# Substitutions in a minibinder against mannose-6-phosphate isomerase

The target is mannose-6-phosphate isomerase from Bacteroidota.

Target sequence: MSIHNKVIHKHLHEVNEFLAGDHTRLREVLHPANDNVELPYSLAHARLEPGAASLPHRLQKSDELYYFLEGRGALHVEEAVYPVQAGDAVLVPAGALQHLENTGQDQLTFLCIVSPPWSEAEEKVEQHRR

Starting binder sequence: QEEYERELKEYEEALEEISEYENARYAASAVKWLVYAWIVDEEDAEEYLEEARRIKDEGDPDAIEKLKELGERLIEEVKEEQ

Computed backbone of the complex, before any changes:
Amino acid sequence: MSIHNKVIHKHLHEVNEFLAGDHTRLREVLHPANDNVELPYSLAHARLEPGAASLPHRLQKSDELYYFLEGRGALHVEEAVYPVQAGDAVLVPAGALQHLENTGQDQLTFLCIVSPPWSEAEEKVEQHRR
Amino acid sequence: QEEYERELKEYEEALEEISEYENARYAASAVKWLVYAWIVDEEDAEEYLEEARRIKDEGDPDAIEKLKELGERLIEEVKEEQ
Repeated sequence: MSIHNKVIHKHLHEVNEFLAGDHTRLREVLHPANDNVELPYSLAHARLEPGAASLPHRLQKSDELYYFLEGRGALHVEEAVYPVQAGDAVLVPAGALQHLENTGQDQLTFLCIVSPPWSEAEEKVEQHRR
Repeated sequence: QEEYERELKEYEEALEEISEYENARYAASAVKWLVYAWIVDEEDAEEYLEEARRIKDEGDPDAIEKLKELGERLIEEVKEEQ
């Protein structure tokens, strides 16, 4: 069967939000597992409350592109720290240790574009609490 | 001691919110985070991780409920070892 160009139209408020294991609040806007389409990437809308931070992890085979919509933060990639604000983009290459901190007084809102599409199997957790 | 109880409560809250997902992939991820945060013994950790993957991969309609129950068992085990 050939794949035709299809329009997929999503309204953000119709995509369920949940608290991910790394403590970000996510809406999985586009993903091949949900949307019955072959996509070389997935798209999530994400947010962190003031003072919150995601937990350190790696995506072993996927690049993650952050695009920031609102707020201010600090994106930690390995030993480097990237201050971020609305309009900024940061491409985190596959395998890099990452976590994001909301350093502002308002909600930090951003998009995550992950290519290949996000998968649980590729997520490597780097934090032990004990 | 107060930090331990606070941190554990944070993970319990995350687990509870995961049970509201319709997305077993992220629910399995949340169990993984719990394992890496709280389970020190590598053999026990691998048993939890393998079970979470199995539930996710089988894809039953109640996969998210099963993953929540697995996380609850994990937390109960952590509390018993304290």

All structures and outcomes here are computed from a structural model, so they are plausible predictions that no measurement has confirmed.

## Trial 1

Q: What happens when the binder takes Y to I at position 21 and S to H at position 29?

A: The pair is computed to be unfavorable, and the starting binder remains the working design. Its loop residue Y21 rests against target F18 and L19 and hydrogen-bonds to the L19 backbone, which an isoleucine side chain cannot do. Binder S29, in helix 2, touches target W118 and hydrogen-bonds to E123. The variant cannot be placed reliably, so its contacts are unknown.

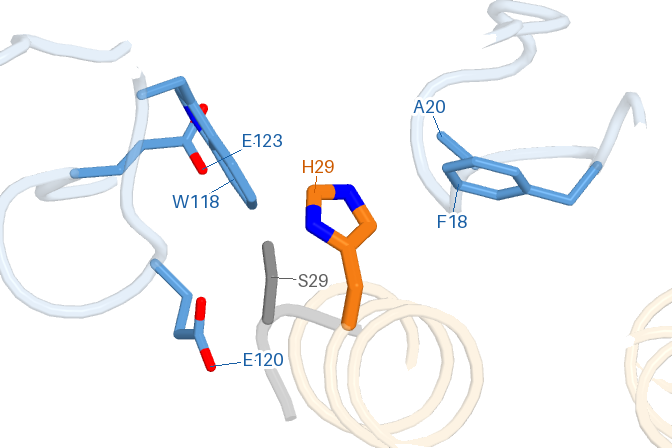
S to H at binder position 29, with the old side chain gray, the new one orange, and target residues including W118 and E123 blue. The close-ups each come from a single predicted structure, whose polar contacts are dashed; some don't hold up in repeat predictions, and the text doesn't count them.

## Trial 2

Q: How do N to E at position 23 and S to N at position 29 fare?

A: They are computed to be strongly unfavorable, with no dependable binding arrangement. Binder loop residue N23 hydrogen-bonds to target E28, so a glutamate could bring two negative charges together. The asparagine may also disturb the bond from binder position 29 to target E123.

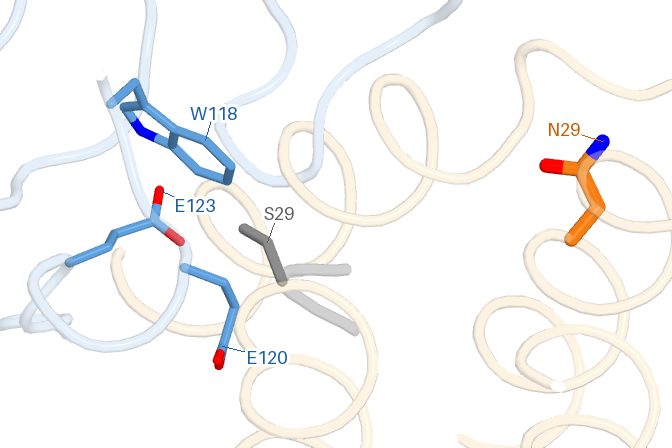
S to N at binder position 29, with target W118, E120 and E123.

## Trial 3

Q: What follows from E to T at position 22, R to L at position 25 and K to E at position 32?

A: This set is computed to be highly unfavorable. In helix 2, binder R25 forms a salt bridge with target E28 and hydrogen-bonds to H31 and N34, while binder K32 pairs with target E120. Binder E22 only grazes target N16. The variant's placement is uncertain, but losing two positive charges that face acidic residues is a likely cause.

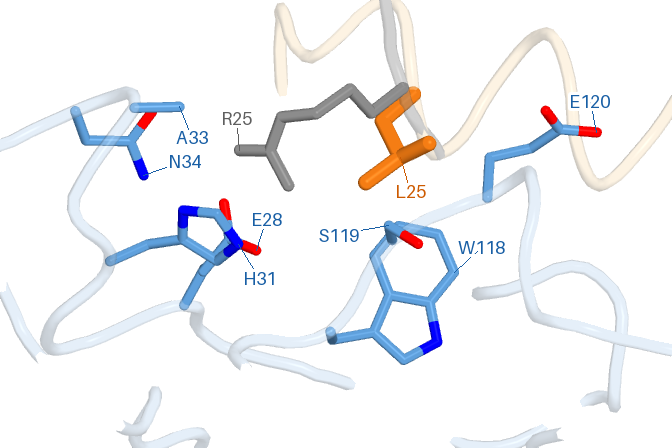
R to L at binder position 25, with target E28, H31, N34 and E120.

## Trial 4

Q: What about K to E at position 32 with A to K at position 37?

A: The combination is computed to be unfavorable, and no convincing complex emerges. Glutamate could again repel target E120. Binder A37 bonds to target R129 through the backbone, and lysine would add positive charge near that arginine, so either substitution may be responsible.

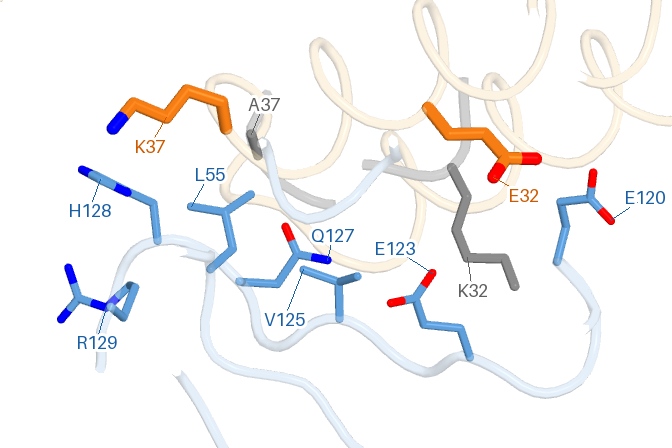
K to E at binder position 32 and A to K at position 37, with target E120, E123 and R129.

## Trial 5

Q: What is the effect of A to W at position 30 and A to M at position 37?

A: It is computed to be about neutral, so the working design stays. Binder A30 only brushes target G21, whereas tryptophan lies along L19, A20 and G21 and hydrogen-bonds to the L19 backbone. Binder M37 meets target H128, but the backbone bond to R129 disappears, as does binder E17's packing against target L19. Gains and losses may cancel.

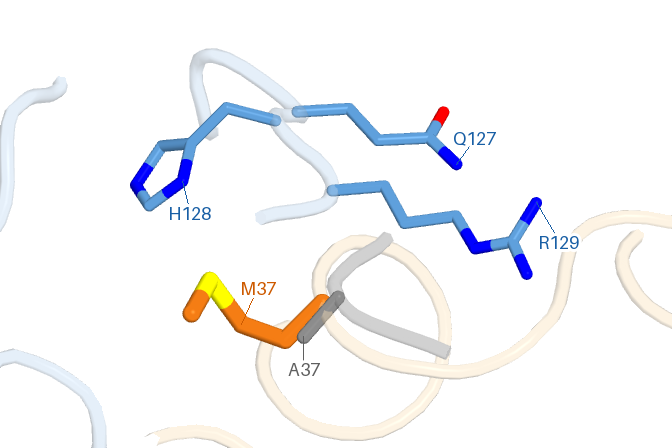
A to M at binder position 37, with target Q127, H128 and R129.

## Trial 6

Q: How does the binder respond to Y to L at position 21, N to K at position 23 and Q to S at position 82?

A: The result is computed to be strongly unfavorable, without a reliable placement. Leucine lacks the ring and hydroxyl that binder Y21 offers target F18 and L19. Lysine might seem a good partner for target E28, but it does not rescue this set. Binder Q82 has no steady contact to lose.

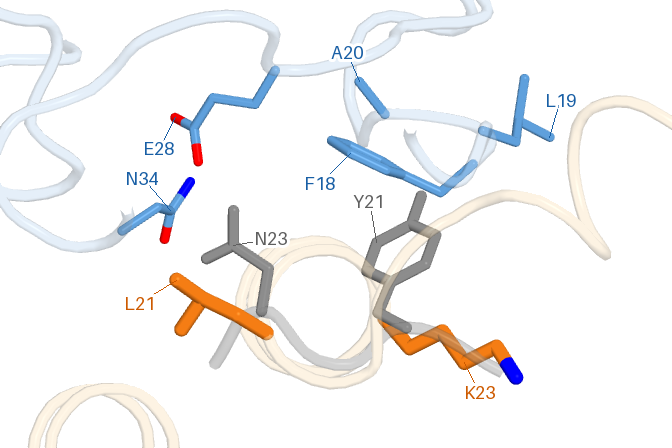
Y to L at binder position 21 and N to K at position 23, with target F18, L19 and E28.

## Trial 7

Q: What comes of E to R at position 17 and I to L at position 18, both in helix 1?

A: The computed outcome is essentially unchanged, and neither is kept. Binder E17 packs against target L19 and forms a salt bridge with target R25, whereas arginine only skims L19. Binder position 18 makes no lasting contact either way. A new salt bridge from binder K32 to target E123 may offset the loss.

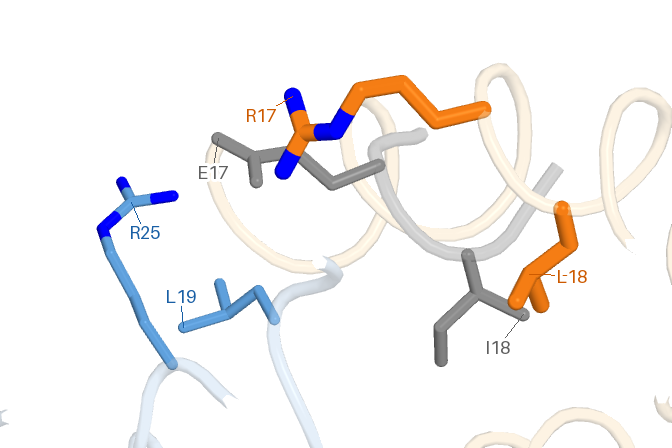
E to R at binder position 17 and I to L at position 18, with target L19 and R25.

## Trial 8

Q: What do Y to D at position 21 and E to A at position 22 do?

A: Together they are computed to be unfavorable and leave the binding geometry unresolved. Binder E22 has little contact to give up. The likelier cause is that a short, charged aspartate suits hydrophobic target F18 and L19 less well than tyrosine does.

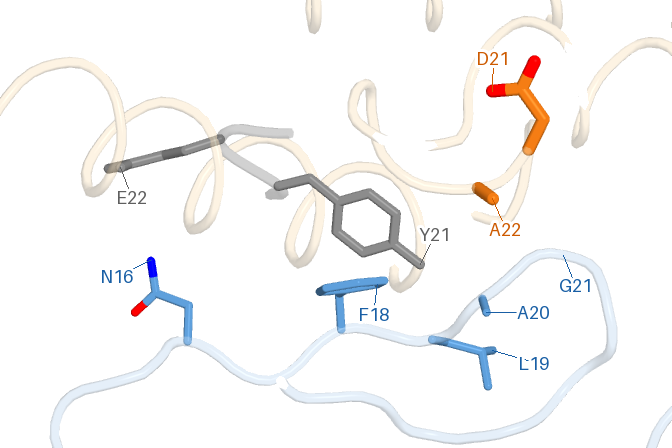
Y to D at binder position 21 and E to A at position 22, with target N16, F18 and L19.

## Trial 9

Q: How do Y to H at position 26 and W to Y at position 33 fare?

A: These helix 2 substitutions are computed to be strongly favorable, and both enter the working design. Binder H26 keeps tyrosine's contacts with target F18 and W118, gives up L26, and now hydrogen-bonds to E28. Binder Y33 retains tryptophan's partners, including target G21, L55, H57 and V125, and the hydrogen bond to E123.

Elsewhere, binder Y11 gains contact with target H23 and L55, while binder R25 trades target H31 for A33. Smaller rings with polar groups may fit this surface more closely, though neither substitution is tested alone.

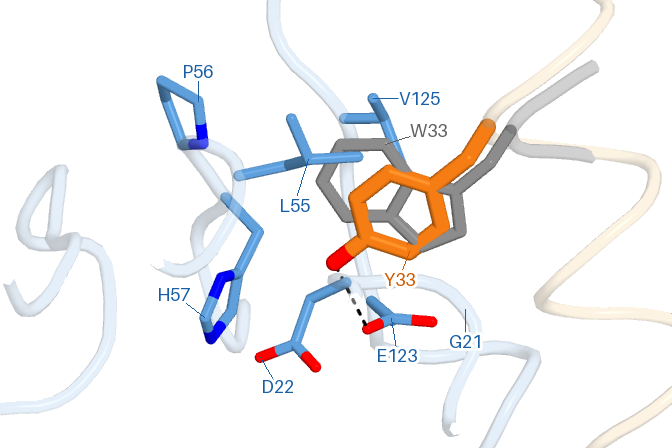
W to Y at binder position 33, with target G21, L55, H57, E123 and V125.

## Trial 10

Q: What follows from A to I at position 14, S to E at position 29 and V to R at position 40?

A: The set is computed to be favorable, and all three are carried forward. The binder shifts on the target, and its I14 packs against target L19, which alanine hardly reached. Binder E29 still touches target W118, adds F18 and A20, and hydrogen-bonds to the G21 backbone in place of serine's bond to E123. Binder A30 gains a backbone bond to target L19, and binder Y33 bonds to target H23, while binder Y11 loses its recent contacts.

The gains apparently outweigh two like-charge pairings: binder E29 near target E123, and binder R40 near target R130.

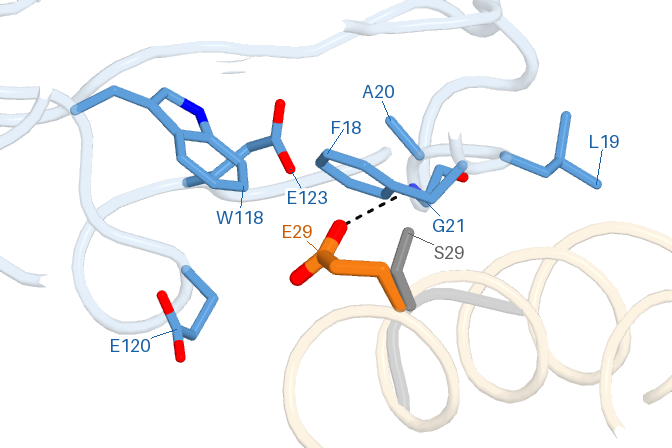
S to E at binder position 29, with target F18, A20, G21, W118 and E123.

## Trial 11

Q: What about E to H at position 10, E to H at position 29 and A to Q at position 45?

A: This variant is computed to be markedly unfavorable, and its placement cannot be trusted. Binder E10 hydrogen-bonds to target H23, and binder E29 to the target G21 backbone, so the histidines may disrupt both links. Binder A45 makes only glancing contact with target Q127.

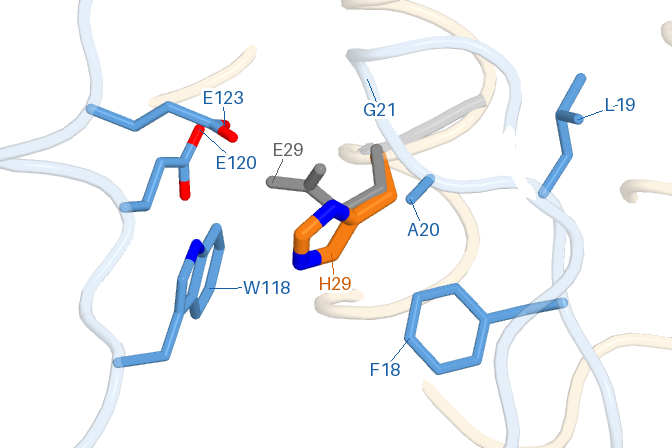
E to H at binder position 29, with target F18, G21, W118 and E123.

## Trial 12

Q: What happens with A to S at position 30 and K to H at position 68?

A: The pair is computed to be favorable and joins the working design. Binder S30 keeps alanine's backbone bond to target L19, and its hydroxyl adds a bond to the same residue's backbone. Binder N23 also gains a hydrogen bond to target N34, and binder Y33 to target R129. Position 68, in helix 4, has no steady contact before or after, making serine the likelier but unproven contributor.

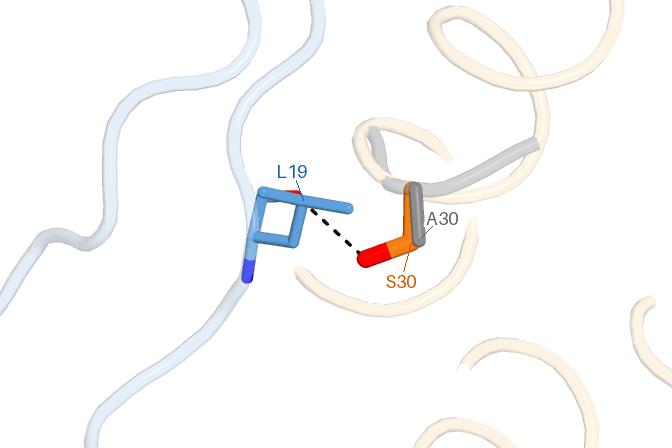
A to S at binder position 30, with target L19.

## Trial 13

Q: What comes of K to R at position 32 and A to T at position 37?

A: They are computed to make little difference and are not kept. Binder K32 now scarcely reaches target E120, whereas arginine packs there and forms a salt bridge with E123. Binder T37 leans on target R130 but loses alanine's backbone bond to it. Binder Y33 also loses its bond to target R129, perhaps balancing the gains.

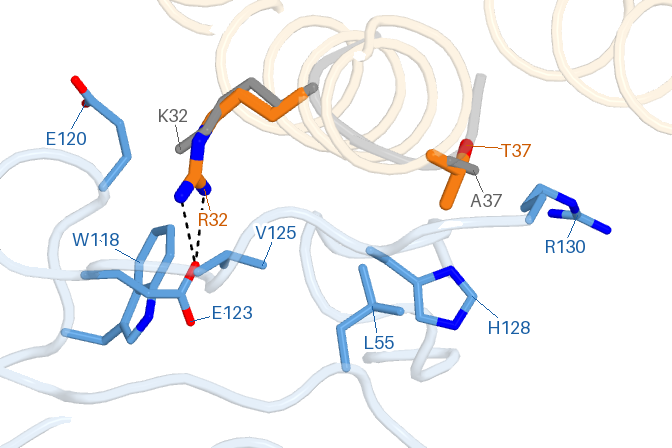
K to R at binder position 32 and A to T at position 37, with target E120, E123 and R130.

## Trial 14

Q: What is the effect of Y to F at position 21 and Y to H at position 36?

A: It is computed to be strongly unfavorable. Binder F21 still meets target F18 but, lacking a hydroxyl, loses the bond to the L19 backbone. Binder Y36 spans target G21, L55 and V125 and bonds through its backbone to H128, while histidine retains only V125. Either loss could matter, so an aromatic ring alone seems insufficient at one or both sites.

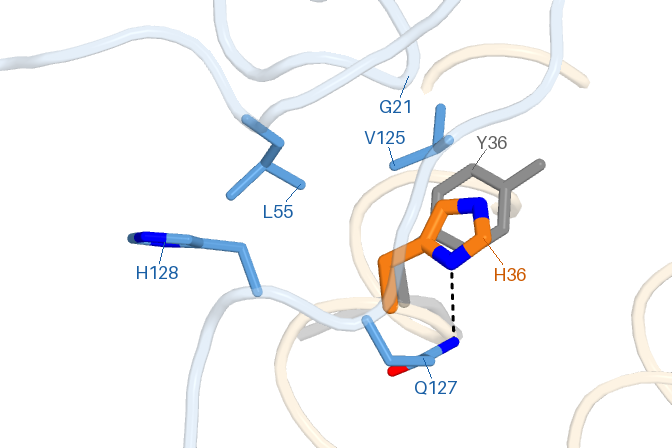
Y to H at binder position 36, with target G21, L55, V125 and H128.

## Trial 15

Q: How do E to W at position 7, S to R at position 30 and Q to W at position 82 fare?

A: Computed to be highly unfavorable, they yield no well-defined complex. Binder E7 and Q82 only brush target R130. Arginine removes serine's hydroxyl and may crowd target L19. However, position 30 tolerated tryptophan before the binder shifted, so size alone is an uncertain explanation.

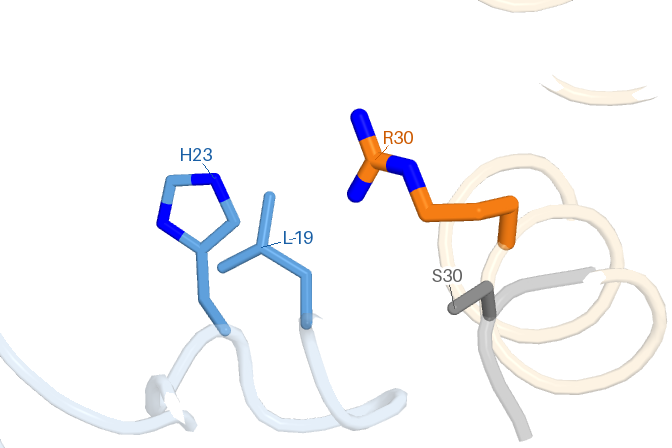
S to R at binder position 30, with target L19 and H23.

## Trial 16

Q: What follows from A to T at position 37, K to A at position 56 and D to G at position 60?

A: The set is computed to be roughly neutral, leaving the working design as it is. Here binder T37 both packs against target R130 and preserves the backbone bond. Possibly offsetting this, binder Y33 loses its bond to target R129, and binder R40 comes near that arginine's like charge. Binder positions 56 and 60 make no steady contact in either form.

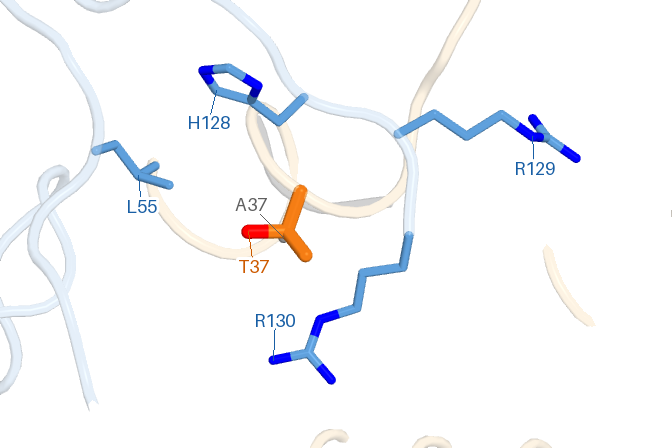
A to T at binder position 37, with target H128, R129 and R130.

## What the target wants from a binder

The best design overall combines the substitutions of trials 9, 10 and 12, and is computed to be far more favorable than the start.

Final binder sequence: QEEYERELKEYEEILEEISEYENARHAAESVKYLVYAWIRDEEDAEEYLEEARRIKDEGDPDAIEKLHELGERLIEEVKEEQ

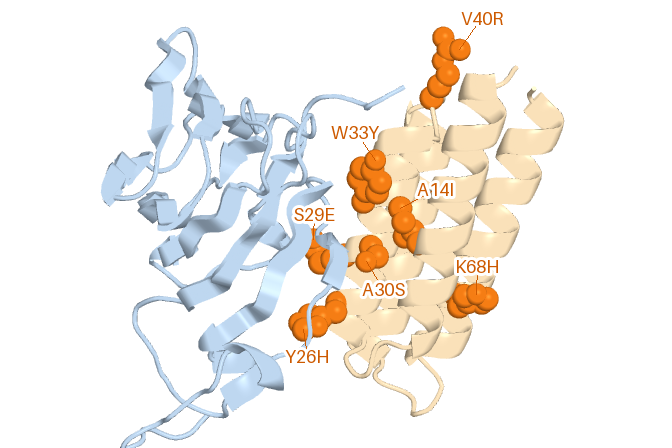
The final complex, with the target pale blue, the binder pale orange, and side chains that differ from the start as orange spheres.

The predictions favor an interface carried by helix 2 and the loop before it, although no substitution is tested alone. Along target F18 to G21, they favor packing combined with hydrogen bonds to the target backbone. The binder supplies these through hydrophobic I14, the ring and hydroxyl of Y21, the long polar side chain of E29 and the small hydroxyl-bearing S30.

They also favor rings with polar groups: binder H26 beside target F18 and E28, and binder Y33 and Y36 against target G21 and L55. Complementary charges complete the site, with binder R25 facing target E28 and E120, and binder E17 facing target R25.

The predictions argue against sets that replace binder Y21 or Y36, put histidine at position 29 or arginine at 30, charge position 23, remove the charge at 25 or make position 32 acidic. Added contacts at binder positions 32 and 37 bring no clear predicted gain in the combinations tried.